User: What is the target, and where does this antibody Fv sit on it?

Target: MPGFVPTPLGENVEAAIDILGNRIRVAILGYLQAHGPALRGEIATALGLVPGTVSSQLGVLLDAGVITTDPPAEQIRPGSRVRYVAVPERIDHLYLTLGQALGVTVDR

Starting design: VH: QVQLVESGGGLVQPGGSLRLSCAASGLTKEFLYPNWVRQAPGKGLEWVSVISLMGKTNYADSVKGRFTISRHNSKNTLYLEMNSLRPEDTAVYYCARNLDEGDLSMTVWGQGTTVTVSS VL: DIQLTQSPSSLSASVGDRVTITCQASQDIDTDLNWYQQKPGKAPKLLIYDATYLLTGVPSRFSASGSGTDFTFTISSLQPEDIATYYCQHEDYLPDFYMTFGGGTKVEIK

Computed backbone of the complex, before any changes:
């Protein structure tokens, strides 16, 4: 299929689709919300994924600001045990953005 | 099946400018980390620049301040604007992208476009 | 930044030989290392992801192992079509994304 060029939906809606339009990213966010902070290896085991796949997806979620790290990114050193932490207010923002775009009443 | 096609290479004098393009076909999903990677004649692979899915950019020190990575609003086309070109920028330039696919992480490469910086 | 040191830089072997290439990372990178094949005049091709995972469609004579700082890539029985340069590669995502490649290992048939 040649490159799909959809009608633009606006920057905020396009970002929400990019972040939430992937089953692995949604599964990671759901896992973190349900189980609290987790190591990459714990996420990979729980979701049945290769650790490298989890790393690339976590990178996208970090760039989007919907998760963060403990310790903070600037304090991470080789050998650090990095836990990934959901940022609920940012996740809620994406959810509400999609709801508004769909024209549905979002109960928040 | 995803295919990446680079274009915009050519012969340019030192101090000149070029703009490279990389178009994707056969893809309906986004790329996670579109990258440019180059290879000078007879040398190894050298990372040049990235733009993340969210638009965050990074550059190798060797090109920082001279090269600018960007993408089309549709995100199907990746660009590299190269200014103040030097002979050491002579290389084949590849675009490489991580597919946003299921539970497999895959990097797809184009066939490259040749940039020659010479008097 | 992470540096990858690949050994040897080149080698020659006979068809059917076992070929081993090593890659050493300057810091512990867990299993975050990939192996690429680049045939002359072609783009690099990913063979192995996350230290040990062979991509679908890659011949089973290719394998790899390692974690931390020491990684090994093996061709169990070298074939004529395996003439290529092999690269190890690492990706970092924190604080920002970048890539690092080993210097490459050119593999030739005697």
């Amino acid at each position: 299929m040649p490159g799909f060029v959809p009608t633009p939906l606006g920057e905020n809606v396009e970002a929400a689709i990019d972040i939430l339009g992937n089953r692995i990213r949604v599964a990671i966010l759901g896992y973190l919300q349900a189980h609290g902070p987790a190591l990459r290896g714990e996420i990979a085991t729980a979701l049945g994924l290769v650790p490298g796949t989890v790393s690339s997806q976590l990178g996208v979620l970090l760039d989007a600001g919907v998760i963060t790290t403990d310790p903070p990114a600037e304090q991470i050193r080789p050998g650090s045990r990095v836990r990934y932490v959901a940022v609920p207010e940012r996740i809620d923002h994406l959810y509400l953005t999609l709801g508004q775009a769909l024209g549905v009443t979002v109960d928040r | 099946q995803v295919q990446l096609v680079e274009s915009g290479g050519g012969l340019v004098q030192p101090g000149g400018s070029l703009r490279l393009s990389c178009a994707a076909s056969g893809l309906t999903k986004e790329f996670l980390y579109p990258n440019w990677v180059r290879q000078a004649p007879g040398k190894g692979l050298e990372w040049v620049s990235v733009i993340s899915l969210m638009g965050k950019t990074n550059y190798a020190d060797s090109v920082k301040g001279r090269f600018t990575i960007s993408r089309h609003n549709s995100k199907n086309t990746l660009y590299l604007e190269m200014n103040s070109l030097r002979p050491e920028d002579t290389a084949v330039y590849y675009c490489a992208r991580n597919l946003d696919e299921g539970d497999l992480s895959m990097t797809v490469w184009g066939q490259g476009t040749t940039v020659t910086v010479s008097s | 930044d992470i540096q990858l040191t690949q050994s040897p830089s080149s080698l020659s072997a006979s068809v059917g030989d076992r070929v081993t290439i090593t890659c050493q990372a300057s810091q512990d990178i867990d299993t975050d290392l990939n192996w690429y094949q680049q045939k002359p005049g072609k783009a690099p091709k990913l063979l192995i992801y996350d230290a040990t995972y062979l991509l679908t469609g890659v011949p089973s004579r290719f394998s790899a192992s390692g974690s931390g700082t020491d990684f090994t890539f093996t061709i169990s029985s070298l074939q004529p079509e395996d003439i290529a340069t092999y690269y190890c590669q690492h990706e970092d995502y924190l604080p920002d994304f970048y890539m690092t490649f080993g210097g490459g290992t050119k593999v030739e048939i005697k």

Reply: The target is an ArsR/SmtB family transcription factor from Microbacterium, possibly just one domain of it. The site centres on the helical stretch from Pro51 to Ala64, with neighbouring Val50 and charged residues including Asp18, Arg25 and Arg40. All structures and outcomes here are predictions, with no affinity measurements behind them.

Antibody residues are marked heavy or light and numbered sequentially along each chain. Unmarked residues are the target's.

User: What happens with tyrosine in place of heavy Leu99?

Reply: This CDR-H3 leucine has no stable contact with the target. The predicted effect is positive, and the mutant becomes the working design. The tyrosine makes no lasting contact either, so it probably acts indirectly, perhaps by reshaping the loop. Heavy Met54 gains contact with Val60 and heavy Asp103 a backbone hydrogen bond to Thr53, while heavy Glu30 escapes the like charge of Asp18. Heavy Asp100, however, loses Asn22 and Arg25.

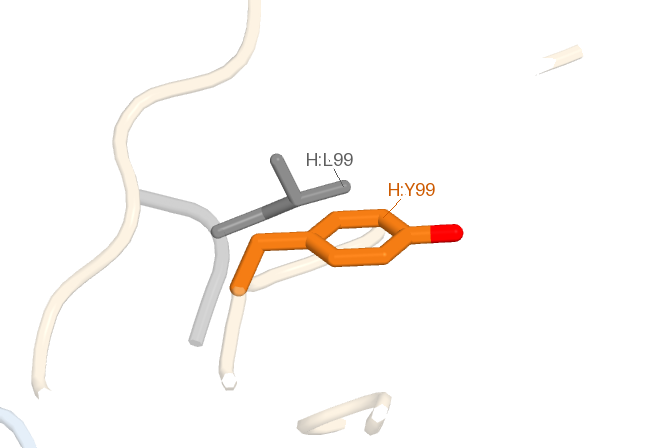
Tyrosine (orange) in place of heavy Leu99 (gray), with no target residue, blue in these close-ups, near enough to draw. Only one of the repeated predictions is pictured each time, with dashes for its possible hydrogen bonds; some don't hold up in repeat predictions, and the text doesn't count them.

User: And threonine in place of heavy Leu53?

Reply: The leucine, in CDR-H2, rests against Val60. Predicted binding is far weaker than for the working design. Threonine only grazes Val60, and heavy Met54 loses that valine too. A shorter, more polar side chain likely leaves this hydrophobic cluster underfilled.

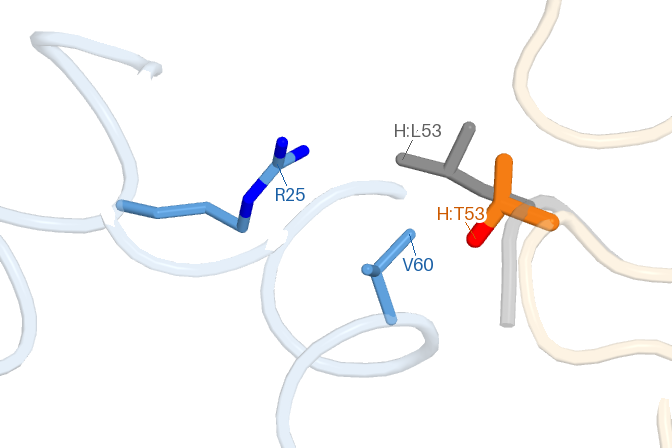
Threonine in place of heavy Leu53, with target Arg25 and Val60.

User: What about tyrosine in place of light Leu94?

Reply: This CDR-L3 leucine touches Leu62, Thr69, Ile76 and Tyr84. The mutant scores about level with the working design and is not kept. Tyrosine holds Leu62 and Thr69 but exchanges the others for Ala73, apparently an even trade.

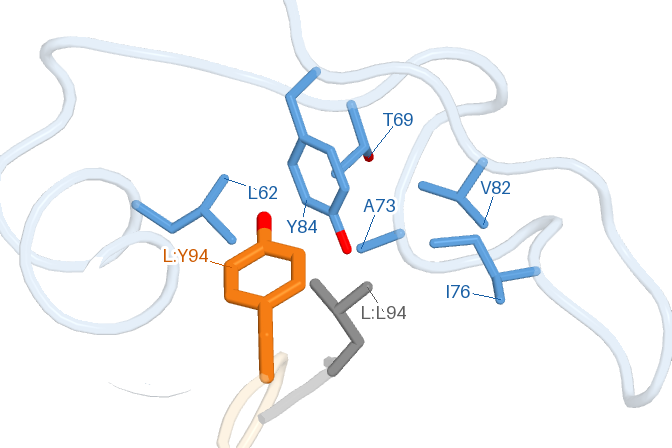
Tyrosine in place of light Leu94, with target Leu62, Thr69, Ala73, Ile76 and Tyr84.

User: How does asparagine in place of heavy Asp103 fare?

Reply: The aspartate, in CDR-H3, hydrogen-bonds to Thr53 through its backbone. The mutation is expected to help, and it joins heavy Tyr99 in the working design. Asparagine keeps that bond and adds one to the backbone of Gly48, plausibly because its amide can donate a hydrogen bond where a carboxylate cannot. Elsewhere, heavy Glu30 now bonds to Asn22, and heavy Tyr33 to Asp63.

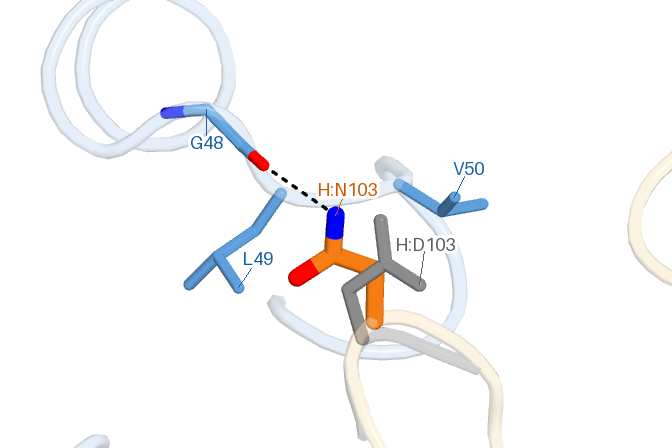
Asparagine in place of heavy Asp103, with target Gly48, Leu49 and Val50.

User: And methionine in place of light Tyr49?

Reply: This framework tyrosine lies against Val50 and Gly52 and hydrogen-bonds to the backbone of Gly52 and Thr53. Predicted binding is about the same, so the tyrosine stays. Methionine merely brushes Val50, but heavy Asp100 settles against Ile24 and heavy Ser105 against Thr53, which may compensate.

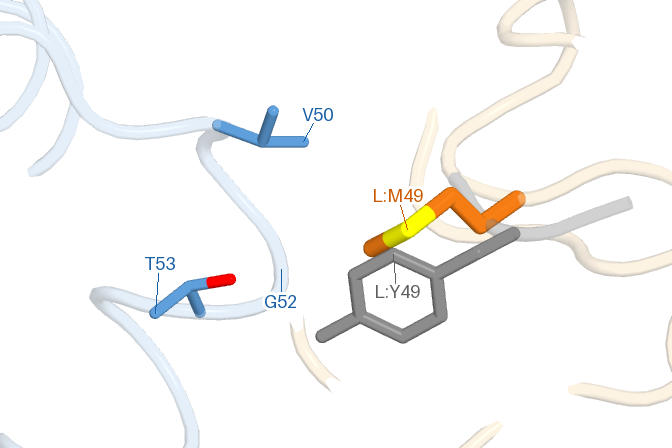
Methionine in place of light Tyr49, with target Val50, Gly52 and Thr53.

User: What does glutamine in place of heavy Ser105 do?

Reply: The backbone of this CDR-H3 serine bonds to Thr53. The predicted effect is neutral, and the mutation is set aside. Glutamine hydrogen-bonds to Ser56 instead, a gain perhaps cancelled as heavy Leu32 loses Ser56 and heavy Asn103 loses Gly48.

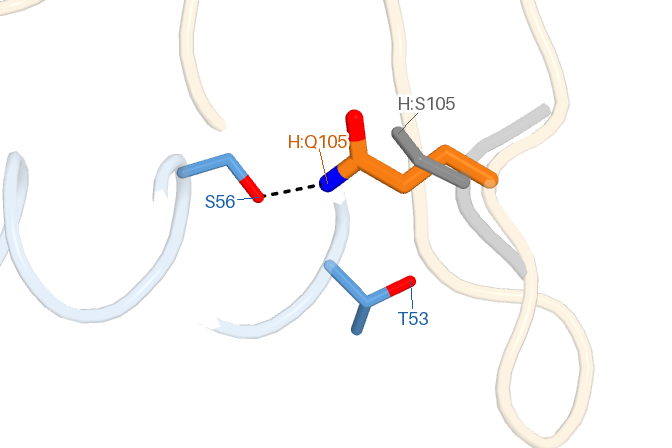
Glutamine in place of heavy Ser105, with target Thr53 and Ser56.

User: What about arginine in place of heavy Glu30?

Reply: This CDR-H1 glutamate has a hydrogen bond to Asn22 and a salt bridge to Arg25. The mutant is less likely to bind, by the model. The pose shifts, and arginine pairs with Glu11 and Asp18 and touches Glu14. Despite the new salt bridges, heavy Tyr33 loses its bonds to Val60 and Asp63, and heavy Leu32 leaves Ser56. That disturbance along the central helix may outweigh the gains.

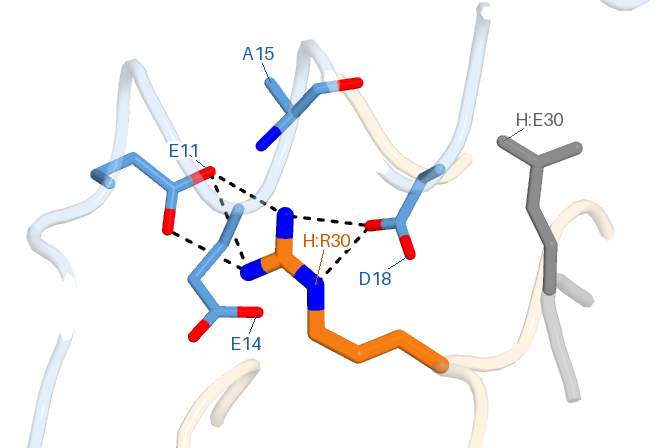
Arginine in place of heavy Glu30, with the old binder laid onto the new pose beside target Glu11, Glu14 and Asp18.

User: And threonine in place of heavy Leu104?

Reply: The leucine, in CDR-H3, leans on Val50. The mutation is expected neither to help nor to hurt, and is not carried forward. Threonine only skims Thr53, but a new bond between the backbones of heavy Asn103 and Val50 may offset the lost packing.

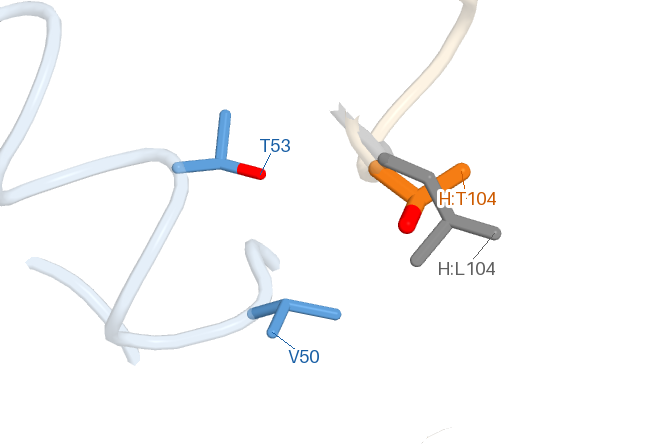
Threonine in place of heavy Leu104, with target Val50 and Thr53.

User: How about leucine in place of light Tyr93?

Reply: This CDR-L3 tyrosine spans Ser55, Ser56 and Gly59. The mutant scores far below the working design. Leucine reaches only Ser55, and heavy Met54 loses Asp18 and Val60. The small serines and glycine probably present a flat helix face that a broad ring covers better.

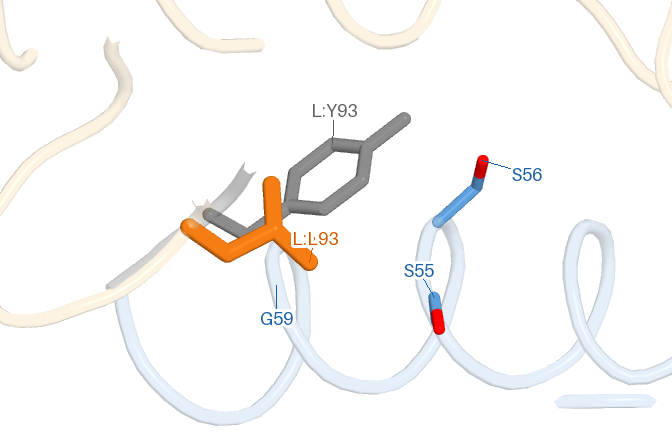
Leucine in place of light Tyr93, with target Ser55, Ser56 and Gly59.

User: And aspartate in place of heavy Leu104?

Reply: This again replaces the leucine touching Val50. The predicted effect is negative. Aspartate finds no lasting partner, and hydrogen bonds disappear between heavy Asp100 and Gln57, heavy Asn103 and Thr53, and light Tyr49 and Gly52. Since threonine is tolerated, the likely problem is placing a charge beside a nonpolar patch.

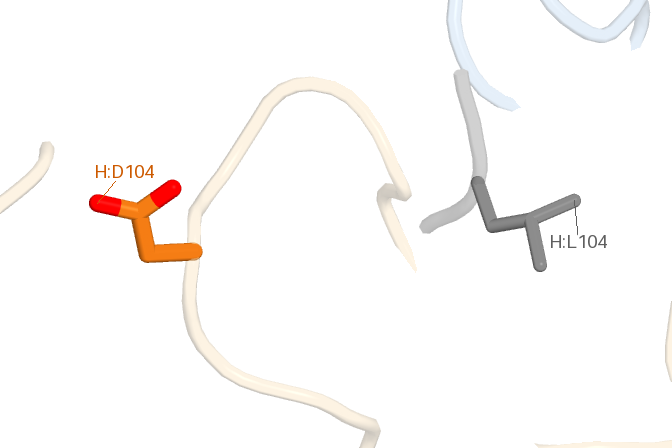
Aspartate in place of heavy Leu104, with the old binder laid onto the new pose and no target residue near enough to draw.

User: What happens with aspartate in place of heavy Glu30?

Reply: The glutamate engages both Asn22 and Arg25. The mutation is expected to hurt. Aspartate keeps the salt bridge but misses Asn22, and heavy Tyr33 loses its bond to Asp63. Taken with the arginine mutant, this suggests that reach matters here as well as charge.

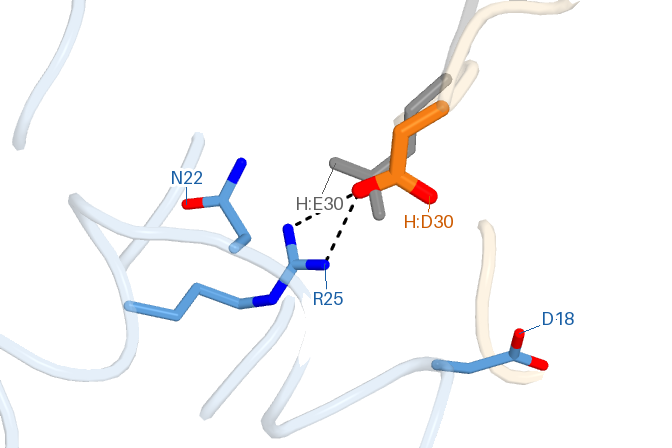
Aspartate in place of heavy Glu30, with target Asp18, Asn22 and Arg25.

User: And glutamate in place of heavy Leu53?

Reply: The leucine's partner is Val60. By the model, this mutant is far less likely to bind. Glutamate still meets Val60 but brings its negative charge near Asp18, and contacts from heavy Leu32, heavy Tyr33 and heavy Met54 drop away. Repulsion probably adds to the cost of polarity that threonine suggests.

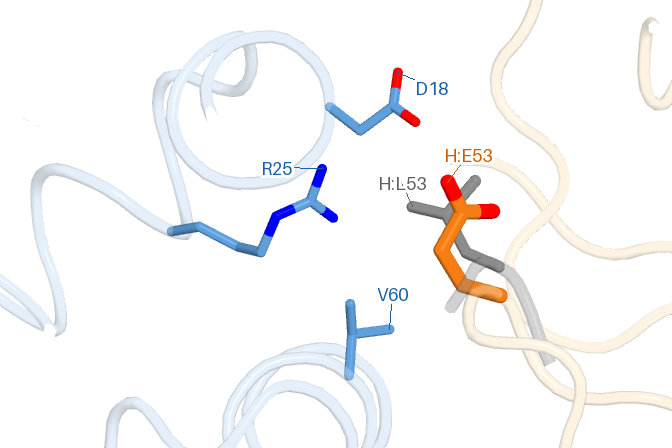
Glutamate in place of heavy Leu53, with target Asp18, Arg25 and Val60.

User: What about glutamine in place of light Tyr49?

Reply: The tyrosine contacts Val50, Gly52 and Thr53. Predicted binding hardly changes, so the working design stands. Glutamine touches those residues only lightly, while heavy Asp100 again picks up Ile24. As with methionine, the tyrosine's contacts appear dispensable.

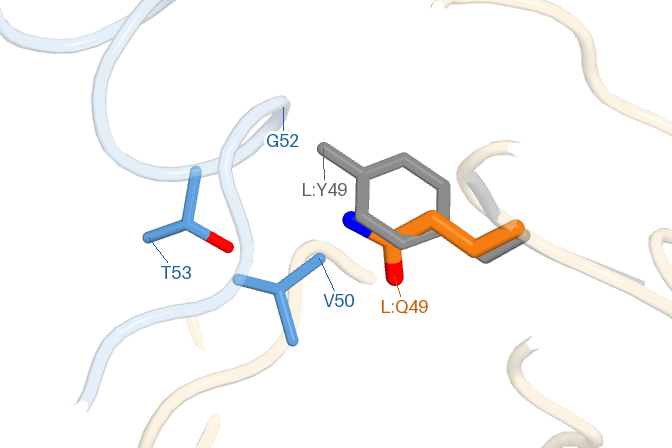
Glutamine in place of light Tyr49, with target Val50, Gly52 and Thr53.

User: How does valine in place of light Tyr93 fare?

Reply: The ring covers Ser55, Ser56 and Gly59. The predicted effect is strongly negative. Valine retains only Gly59, and heavy Met54 again loses Asp18 and Val60. Like leucine, it seems unable to span this surface, so being hydrophobic is probably not enough.

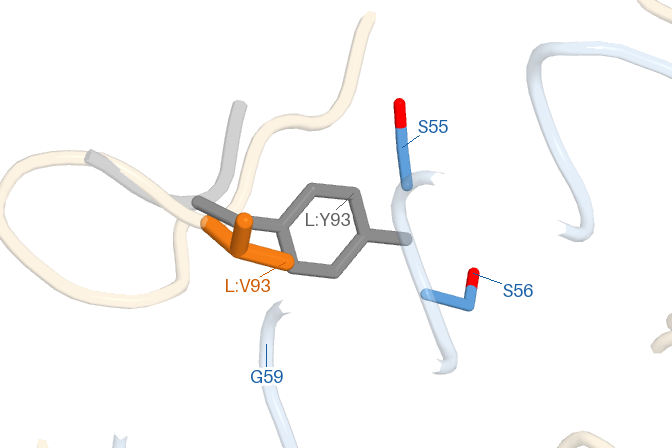
Valine in place of light Tyr93, with target Ser55, Ser56 and Gly59.

User: And glycine in place of light Tyr53?

Reply: This CDR-L2 tyrosine sits against Val50. The mutant scores on a par with the working design and is not adopted. Glycine makes no stable contact, and light Tyr49 loses its hold on Gly52 and Thr53. This part of the light chain seems to contribute little.

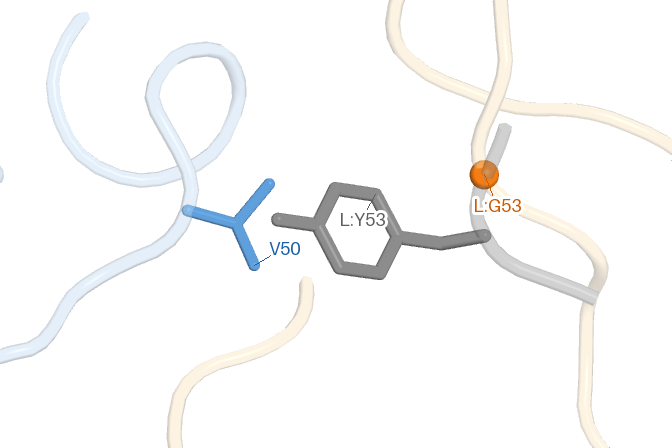
Glycine in place of light Tyr53, with target Val50.

User: What does glutamine in place of heavy Asp100 do?

Reply: In the working design, this CDR-H3 aspartate hydrogen-bonds to Gln57. Predicted binding is essentially unchanged, and the aspartate stays. Glutamine lies against Ile24 instead, which may balance the loss of that bond and of others, including the one from heavy Asn103 to Gly48.

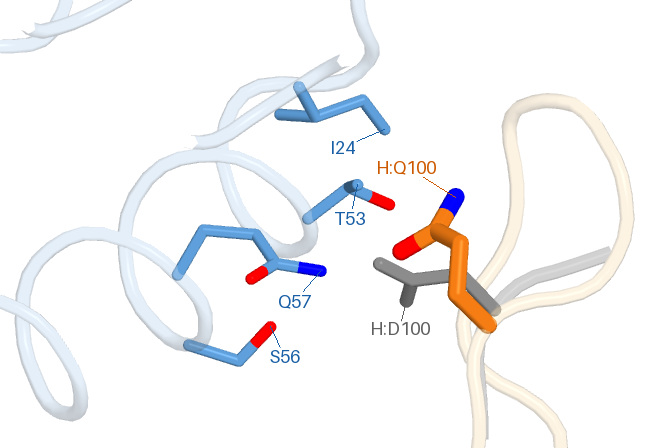
Glutamine in place of heavy Asp100, with target Ile24, Thr53, Ser56 and Gln57.

User: And alanine in place of heavy Leu32?

Reply: This CDR-H1 leucine nestles against Ser56 and Val60. The mutation is expected to hurt badly. Alanine scarcely reaches Val60, heavy Met54 loses Asp18 and Val60, and heavy Glu30 loses Asn22. The missing bulk likely leaves a gap that unsettles its neighbours.

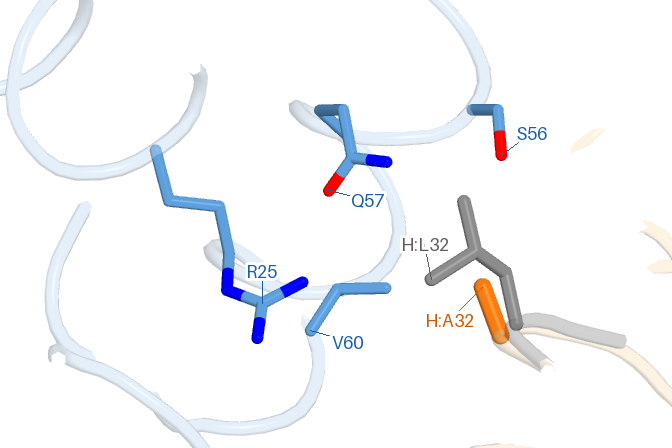
Alanine in place of heavy Leu32, with target Arg25, Ser56, Gln57 and Val60.

User: Which design comes out best overall?

Reply: It is the one with tyrosine in place of heavy Leu99 and asparagine in place of heavy Asp103. It scores far above the start, and its interface is predicted with confidence.

Final design: VH: QVQLVESGGGLVQPGGSLRLSCAASGLTKEFLYPNWVRQAPGKGLEWVSVISLMGKTNYADSVKGRFTISRHNSKNTLYLEMNSLRPEDTAVYYCARNYDEGNLSMTVWGQGTTVTVSS VL: DIQLTQSPSSLSASVGDRVTITCQASQDIDTDLNWYQQKPGKAPKLLIYDATYLLTGVPSRFSASGSGTDFTFTISSLQPEDIATYYCQHEDYLPDFYMTFGGGTKVEIK

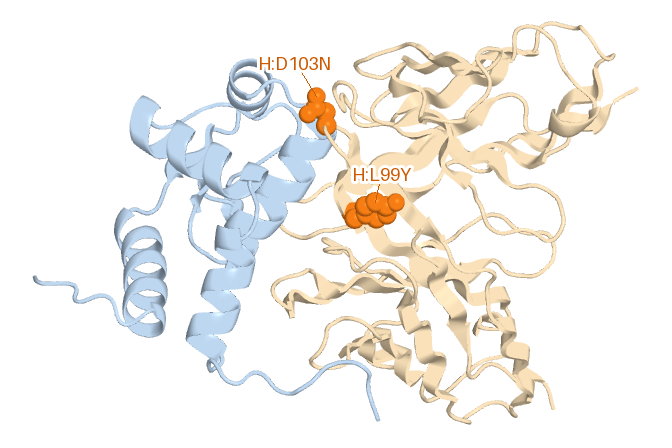
The whole final complex, with the target pale blue, the binder pale orange, and heavy Tyr99 and heavy Asn103 as orange spheres.

User: So what does this target want from a binder?

Reply: The predictions favor close coverage of the central helix: sizeable nonpolar side chains at heavy Leu32 and heavy Leu53 around Val60, and a broad ring at light Tyr93 across Ser55, Ser56 and Gly59. They also favor heavy Glu30, an acid long enough to reach Asn22 as well as Arg25. In CDR-H3 they prefer heavy Asn103, a neutral donor for the Gly48 backbone, and heavy Tyr99, whose benefit seems indirect.

Light Tyr49, light Tyr53, light Leu94, heavy Asp100 and heavy Ser105 tolerate the replacements tried, without gain. The salt bridges from light Asp30 and light Asp32 to Arg40 remain untested. The changes to avoid, by the model, are shrinking heavy Leu32, making heavy Leu53 polar, trading light Tyr93 for a smaller aliphatic residue, shortening heavy Glu30 or reversing its charge, and putting an acid in place of heavy Leu104.